The target is a PCI domain-containing protein from Pentapetalae.

Target sequence: MDMHIELYYCRFEAFKILAKNYLNLDSHLLLGEIETLLEETNMTPADVAENLMVKDGVDGSLKGLIRALEQMKLNQHSDEQEKEINK

Starting antibody Fv, numbered sequentially along each chain: VH: QVQLLESGGKLVKPGGSLRLSCAASGFTFSNYGMIWIRQAPGKGLEWISYISAGNGVTIYADSLMGRFTISRDNAKNSLYLQMNSLRTEDTAVYYCARSLIYRTGAVFYFGGLDHWGQGTLVTVSS VL: DIVMTQSPLSLPVTPGEPASISCRSSQSLLSSNGIILLEWYLQKPGQSPQLLIYLVSNRASGVPDRFSGSGSGTDFTLKISRVEAEDAGVYYCMQDLFNTDTFGGGTKVEIK

Folding the sequences together gives this model.
């Protein structure tokens, strides 16, 4: 059976795998907020993983991801553009 | 033009409370993280607190946790710092600043305080 | 809990000559994804600070190319190739890697 599956966007189950792999994390107070934001945004698992690695420490990494998800959500509903940098 | 204007600095006694305001204009305030920084007379810069875009993740310098509260009112383009249990060592000029946003695709970096207000002086003295 | 240490504390410079300012962190500023989160600011006399350099070496908008940043790990340098009178002020480094941010203690550049 051929089935087209949309696999581009990270949802909470994929995020939990990333959090375990990159942060060795099973539970945290911020996971509920992350779950909500992931349902409201379109970020790939690769981009989620990379945003978890911008800051250091568990709290820093999770808050860094939340800041990125909030910015992504605002970009979906805003007429203002962020500056893109090539690296 | 991006503009930030702090207000509310004045003389207060130790143990007192004070709320600082920062009025923002010239950009979509709700899309940016905002920061408070202070500078004691003749001293260096001290990072105090951050609030993210939107409804806001808050972060505080460890030494000030519990006494200061950062908040924002996106409808009024305003940033606030509520300061309680003030001490003489809190005497400083308080700046607000906007955090620059960088991205590579969907990866976001925050930092680069590209616009600062002119500051408001808080003096804590008996 | 990160400490940012700047040297020298004061740097008198003759106009037209180079200047070099050092910033050292107590821990590496290299993020897990390979980005180094270090910035430089200038506070001119009587003014608010202004951003000079972000991500170690990128000049902020309007910053002259006589300013350059470099470094990696724990050791960072701001260079001014030919100091001008308007470069006088206090220079601060700042780290953005950890949950909280930290400024260095500052380096005062004085024009002789």
């Amino acid at each position: 059976m051929d089935m087209h599956i949309e696999l581009y966007y990270c949802r909470f189950e994929a995020f939990k795998i990333l959090a375990k792999n990159y942060l060795n994390l099973d539970s945290h107070l911020l996971l509920g907020e992350i779950e909500t934001l992931l349902e409201e945004t379109n970020m790939t698992p690769a981009d989620v993983a990379e945003n978890l690695m911008v800051k250091d420490g568990v709290d820093g990494s999770l808050k860094g991801l939340i800041r990125a998800l909030e910015q992504m959500k605002l970009n979906q509903h805003s007429d203002e553009q962020e500056k893109e940098i090539n690296k | 033009q991006v503009q930030l204007l702090e207000s509310g600095g004045k003389l207060v006694k130790p143990g007192g409370s004070l709320r600082l305001s920062c009025a923002a204009s010239g950009f979509t305030f709700s899309n940016y993280g905002m920061i408070w920084i202070r500078q004691a007379p003749g001293k260096g810069l001290e990072w105090i607190s951050y609030i993210s875009a939107g409804n806001g993740v808050t972060i505080y310098a460890d030494s000030l946790m519990g006494r200061f509260t950062i908040s924002r009112d996106n409808a009024k383009n305003s940033l606030y710092l509520q300061m309680n249990s003030l001490r003489t060592e809190d005497t400083a000029v308080y700046y607000c600043a906007r955090s620059l946003i960088y991205r590579t695709g969907a990866v976001f970096y925050f930092g680069g305080l590209d616009h600062w207000g002119q500051g408001t002086l808080v003096t804590v003295s008996s | 809990d990160i400490v940012m240490t700047q040297s020298p504390l004061s740097l008198p410079v003759t106009p037209g000559e180079p200047a070099s300012i050092s910033c050292r962190s107590s821990q590496s500023l290299l993020s897990s994804n390979g980005i180094i989160l270090l910035e430089w600011y200038l506070q001119k006399p009587g003014q608010s600070p202004q951003l000079l350099i972000y991500l170690v070496s990128n000049r902020a908008s309007g910053v002259p190319d006589r300013f350059s940043g470099s470094g990696s790990g724990t050791d960072f340098t701001l260079k001014i190739s030919r100091v001008e009178a308007e470069d006088a002020g206090v220079y601060y480094c700042m780290q953005d890697l950890f949950n909280t941010d930290t400024f260095g203690g500052g380096t005062k550049v004085e024009i002789k």

Every structure and outcome here reflects a computational prediction, not a lab measurement.

## VL L97K

If we introduce VL L97K, does binding go down? No, it is predicted to go up. Leu97, in CDR-L3, rests against the target's Lys55 and Asp56 and shares a backbone hydrogen bond with Asp56. Lysine trades these contacts for a salt bridge to Asp56. Pairing opposite charges seems to outweigh the losses, which include CDR-L1 contacts with target Met53 and Val54. This mutant becomes the parent sequence.

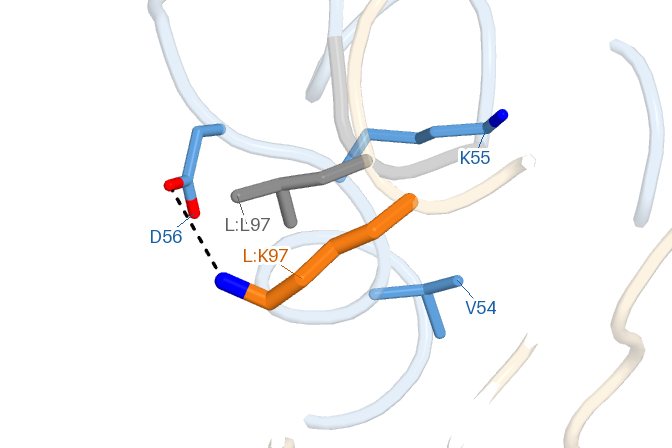
VL L97K beside target Val54, Lys55 and Asp56, with the old side chain gray, the new one orange and target residues blue. Here and below, any dashes link polar atoms that lie close in one sampled model; some don't hold up in repeat predictions, and the text doesn't count them.

## VH I101S and Y102P

After VH I101S and Y102P, does the antibody bind more or less avidly? Far less avidly, the prediction suggests. In CDR-H3, Ile101 lies against target Gln71 and Glu82, and Tyr102 against target Lys83 and Ile85. The mutant cannot be placed reliably on the target. Serine offers less packing surface and proline restricts the backbone, so either could be responsible.

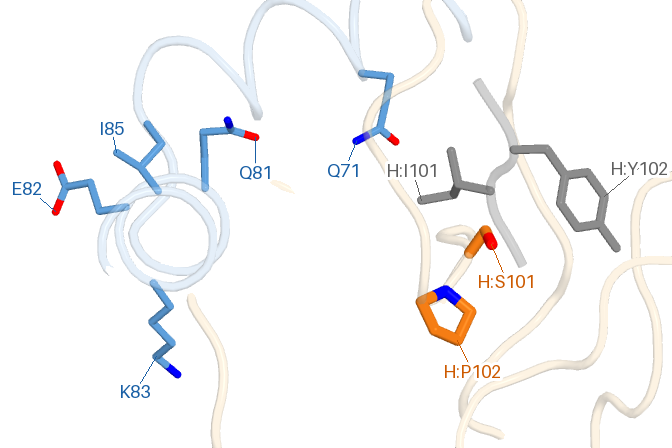
VH I101S and Y102P with target Gln71, Glu82, Lys83 and Ile85.

## VH Y50F and F108S

Would VH Y50F with F108S disrupt binding? Yes, predicted binding suffers badly. VH Tyr50 leans on and hydrogen-bonds to target Arg67, while VH Phe108 nestles against Ala68, Gln71 and Met72 on a target helix. The mutations remove a hydroxyl from the first and an entire ring from the second, and no convincing complex emerges. Both losses could matter.

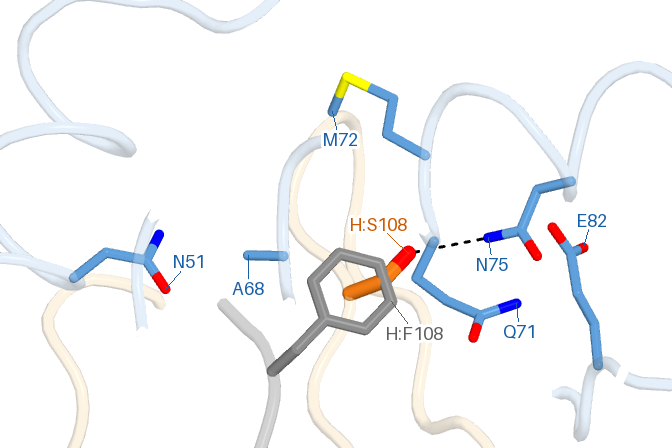
VH F108S near target Asn51, Ala68, Gln71 and Met72.

## VH Y32F

Does VH Y32F make the antibody stickier? No, it is predicted to be about equally sticky. Tyr32, in CDR-H1, touches and hydrogen-bonds to target Gln81, whereas phenylalanine settles against neighboring Glu80. The hydroxyl appears dispensable, but with nothing gained, the parent sequence keeps tyrosine.

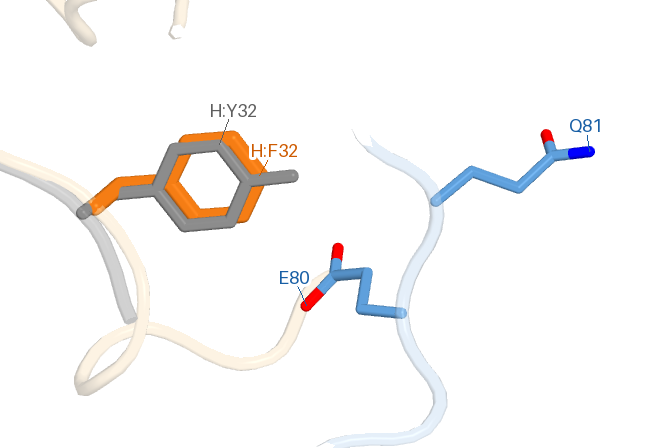
VH Y32F beside target Glu80 and Gln81.

## VH V57Y

If we make VH V57Y, does binding drop? Yes, computed binding drops sharply. At this CDR-H2 position, both valine and tyrosine contact target Lys63, Ile66 and Arg67, so the contacts do not explain the result. The larger ring may simply fit less comfortably against the helix.

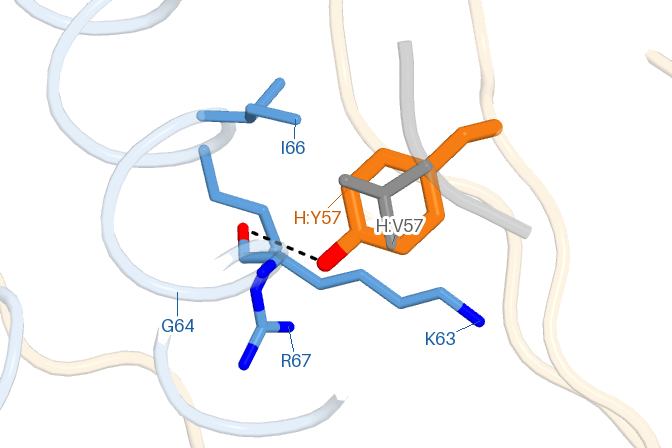
VH V57Y with target Lys63, Ile66 and Arg67.

## VH S52R

With VH S52R, is binding more or less avid? Much less, according to the prediction. Ser52, in CDR-H2, hydrogen-bonds to target Glu70. Arginine might seem a natural partner for that acid, yet the mutant has no clear binding arrangement. There is probably too little room for so long a side chain.

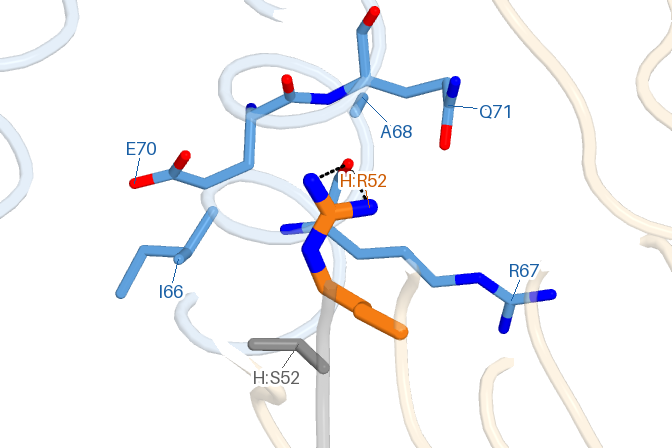
VH S52R near target Arg67, Glu70 and Gln71.

## VH V107Q and VL K97E

Would VH V107Q plus VL K97E disturb binding? Yes, a severe loss is predicted. In the parent sequence, VH Val107 sits against target Glu50 and VL Lys97 pairs with target Asp56. The mutant's position on the target is uncertain. Glutamate would plausibly repel Asp56, though the longer, polar glutamine may also contribute.

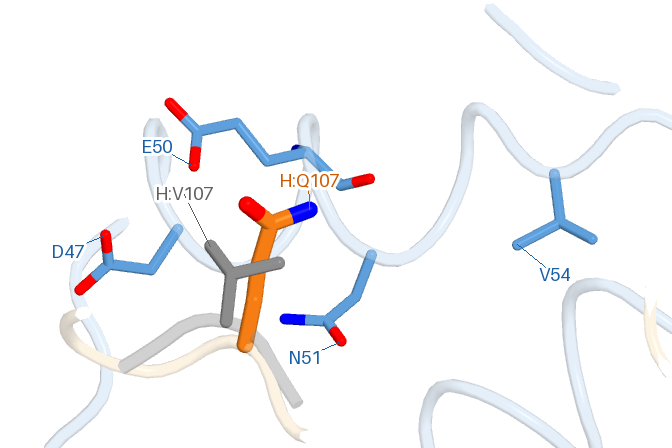
VH V107Q with target Asp47, Glu50, Asn51 and Val54.

## VL K97Y

Is the antibody stickier with VL K97Y? No, it is modelled as far less sticky. The salt bridge to target Asp56 disappears, and tyrosine only grazes target Met53, Val54 and Lys55. It apparently supplies neither lysine's charge pairing nor the original leucine's packing.

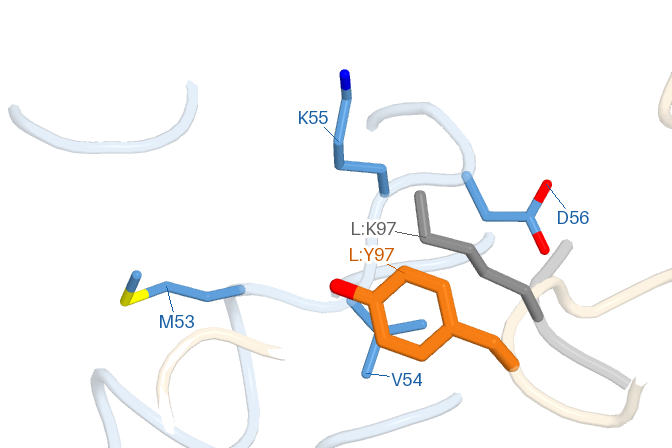
VL K97Y beside target Met53, Val54, Lys55 and Asp56.

## VH S52A and VL D101Y

If we combine VH S52A with VL D101Y, does binding fall? Yes, it is expected to fall steeply. Alanine touches target Arg67 but cannot make serine's hydrogen bond to target Glu70. VL position 101 stays peripheral, brushing target Lys55 before and Arg67 after. The missing hydrogen bond is a likely cause, although neither mutation is tested alone.

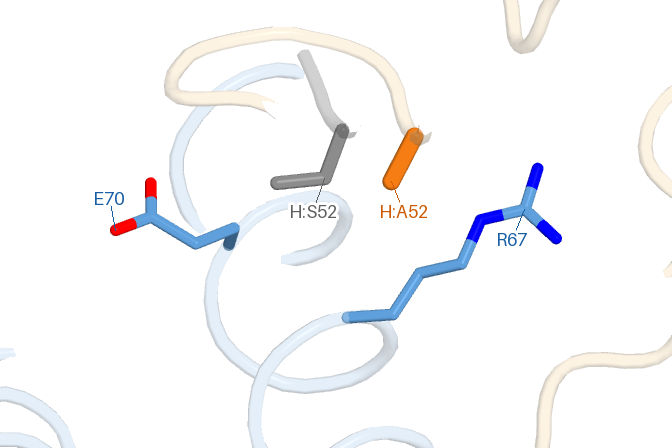
VH S52A with target Arg67 and Glu70.

## VH G111D

After VH G111D, does the antibody hold on more or less avidly? More avidly, by the prediction. Neither glycine nor aspartate makes a consistent target contact at this CDR-H3 position, so the effect looks indirect. Nearby, VH Arg103 gains a salt bridge to target Glu84 and VH Phe110 meets target Ala68, while some of the loop's contacts with target Lys83 and Ile85 vanish. Replacing flexible glycine may favor a different loop shape. The mutation joins the parent sequence.

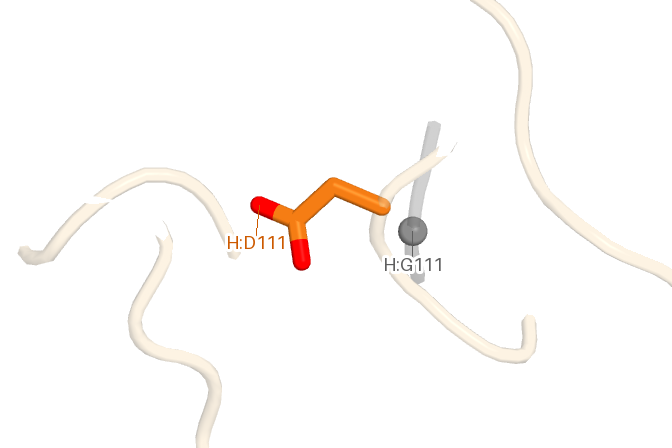
VH G111D, with no target residue close enough to show.

## VH Y50Q and VL S32M

Would VH Y50Q and VL S32M disrupt binding? Yes, modelled binding is much weaker. Glutamine hardly reaches target Arg67, where the tyrosine packs, and CDR-H2 loses two backbone hydrogen bonds to target Glu70. In CDR-L1, methionine keeps serine's contact with target Met53 and adds a backbone hydrogen bond, which seemingly cannot compensate.

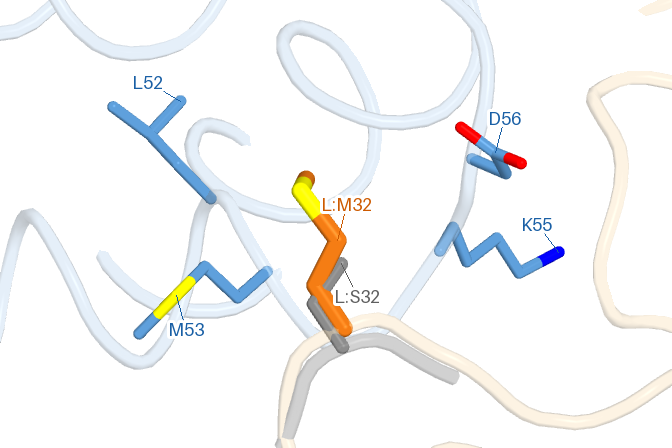
VL S32M near target Leu52, Met53, Lys55 and Asp56.

## VH Y102D

Does VH Y102D give a stickier antibody? No, predicted stickiness plunges. Tyr102 lies against target Lys83 and Ile85, and with aspartate there is no dependable bound structure. A short, charged side chain is probably a poor substitute for the ring's broad surface, even with a lysine nearby.

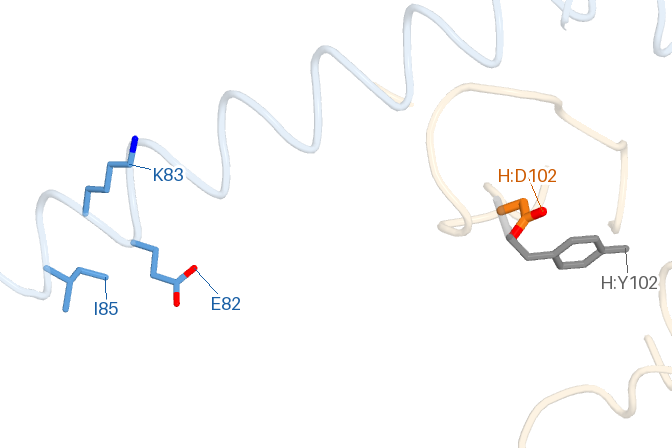
VH Y102D with target Glu82, Lys83 and Ile85.

## VL L37W and Y54S

If we introduce VL L37W and Y54S, does binding decline? Yes, a decline is predicted. Leu37, in CDR-L1, only skims target Val54 and Lys55, while tryptophan presses against both and hydrogen-bonds to the Val54 backbone. Serine at framework position 54 gives up tyrosine's faint contacts with target Lys83 and Ile85. VH also loses contacts with target Lys63, Arg67 and Glu82, so the local gains may cost fit elsewhere.

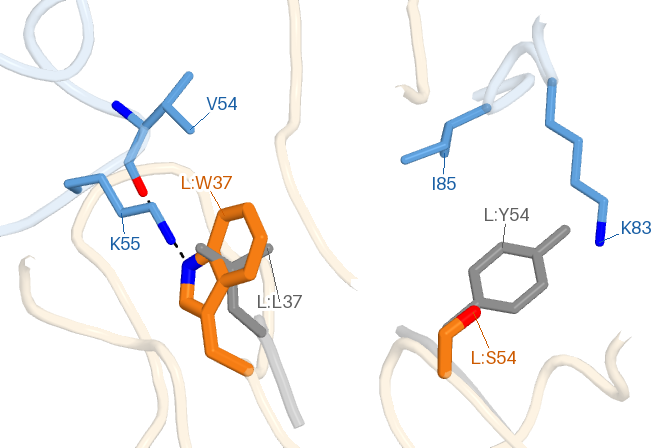
VL L37W and Y54S with target Val54, Lys55, Lys83 and Ile85.

## VH Y50W and VL L55E

Do VH Y50W and VL L55E make binding more or less avid? Far less avid, in the computed complex. Tryptophan rests on target Arg67 as tyrosine does, and the CDR-L2 glutamate loses only leucine's glancing contact with target Ile85. These local changes explain little, though VH hydrogen bonds lost elsewhere, to target Glu70 and Glu80, hint at a shifted fit.

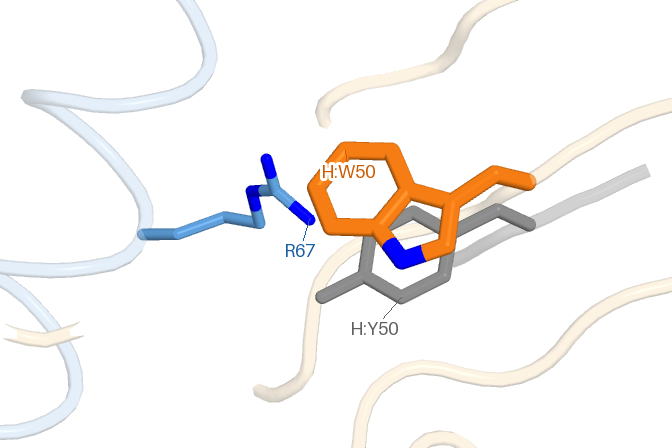
VH Y50W beside target Arg67.

## VH G33E and A106W

Would VH G33E with A106W disrupt binding? No, the pair is predicted to enhance it. In CDR-H1, Gly33 has no stable target contact, but glutamate forms a salt bridge with target Arg67. In CDR-H3, tryptophan exchanges alanine's contact with target Asp47 for broader packing across Met72, Asn75 and Gln76, keeping the backbone hydrogen bond to target Asn51. Either mutation could drive the gain, and both are kept.

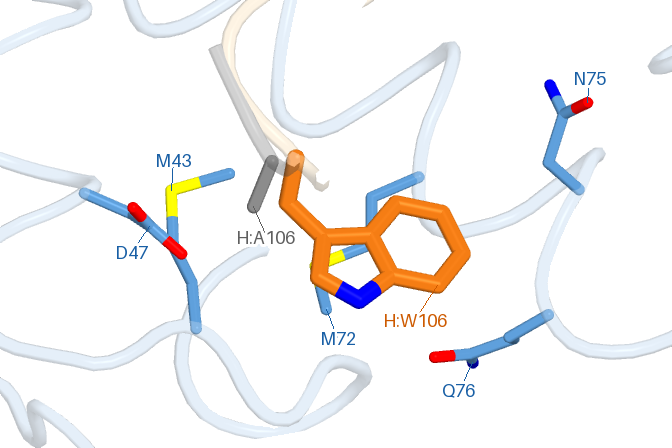
VH A106W with target Asp47, Met72, Asn75 and Gln76.

## What this target wants

The best design carries VL L97K with VH G33E, A106W and G111D, and is predicted to bind far better than the starting antibody.

Its sequence: VH: QVQLLESGGKLVKPGGSLRLSCAASGFTFSNYEMIWIRQAPGKGLEWISYISAGNGVTIYADSLMGRFTISRDNAKNSLYLQMNSLRTEDTAVYYCARSLIYRTGWVFYFDGLDHWGQGTLVTVSS VL: DIVMTQSPLSLPVTPGEPASISCRSSQSLLSSNGIILLEWYLQKPGQSPQLLIYLVSNRASGVPDRFSGSGSGTDFTLKISRVEAEDAGVYYCMQDKFNTDTFGGGTKVEIK

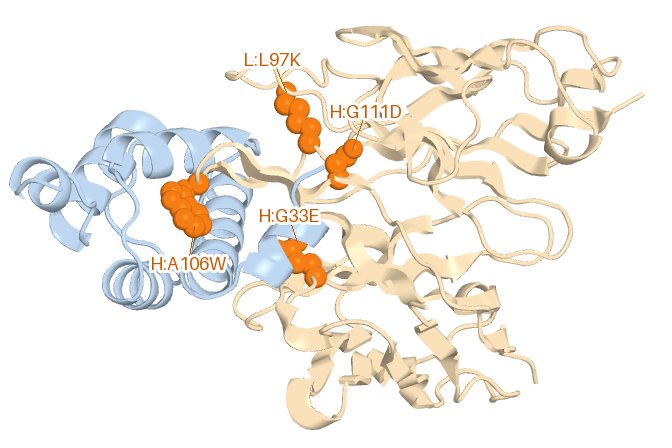
The final complex, with the target pale blue, the antibody pale orange and the mutated side chains as orange spheres.

The predictions favor well-placed charges: lysine at VL 97 facing target Asp56, and probably glutamate at VH 33 facing target Arg67. They also favor aromatic packing, with VH Tyr50 on that arginine, VH Trp106 and Phe108 along the same helix, and tyrosine retained at VH 102. The evidence for VH 33, 50, 106 and 108 comes only from paired mutations.

CDR-H2 does best with a small hydrogen-bond donor, Ser52, facing target Glu70 and a compact Val57 alongside. Aspartate at VH 111 appears to help indirectly. The predictions argue against bulk at VH 52 or 57, removing CDR-H3's aromatic rings, or giving up the positive charge at VL 97.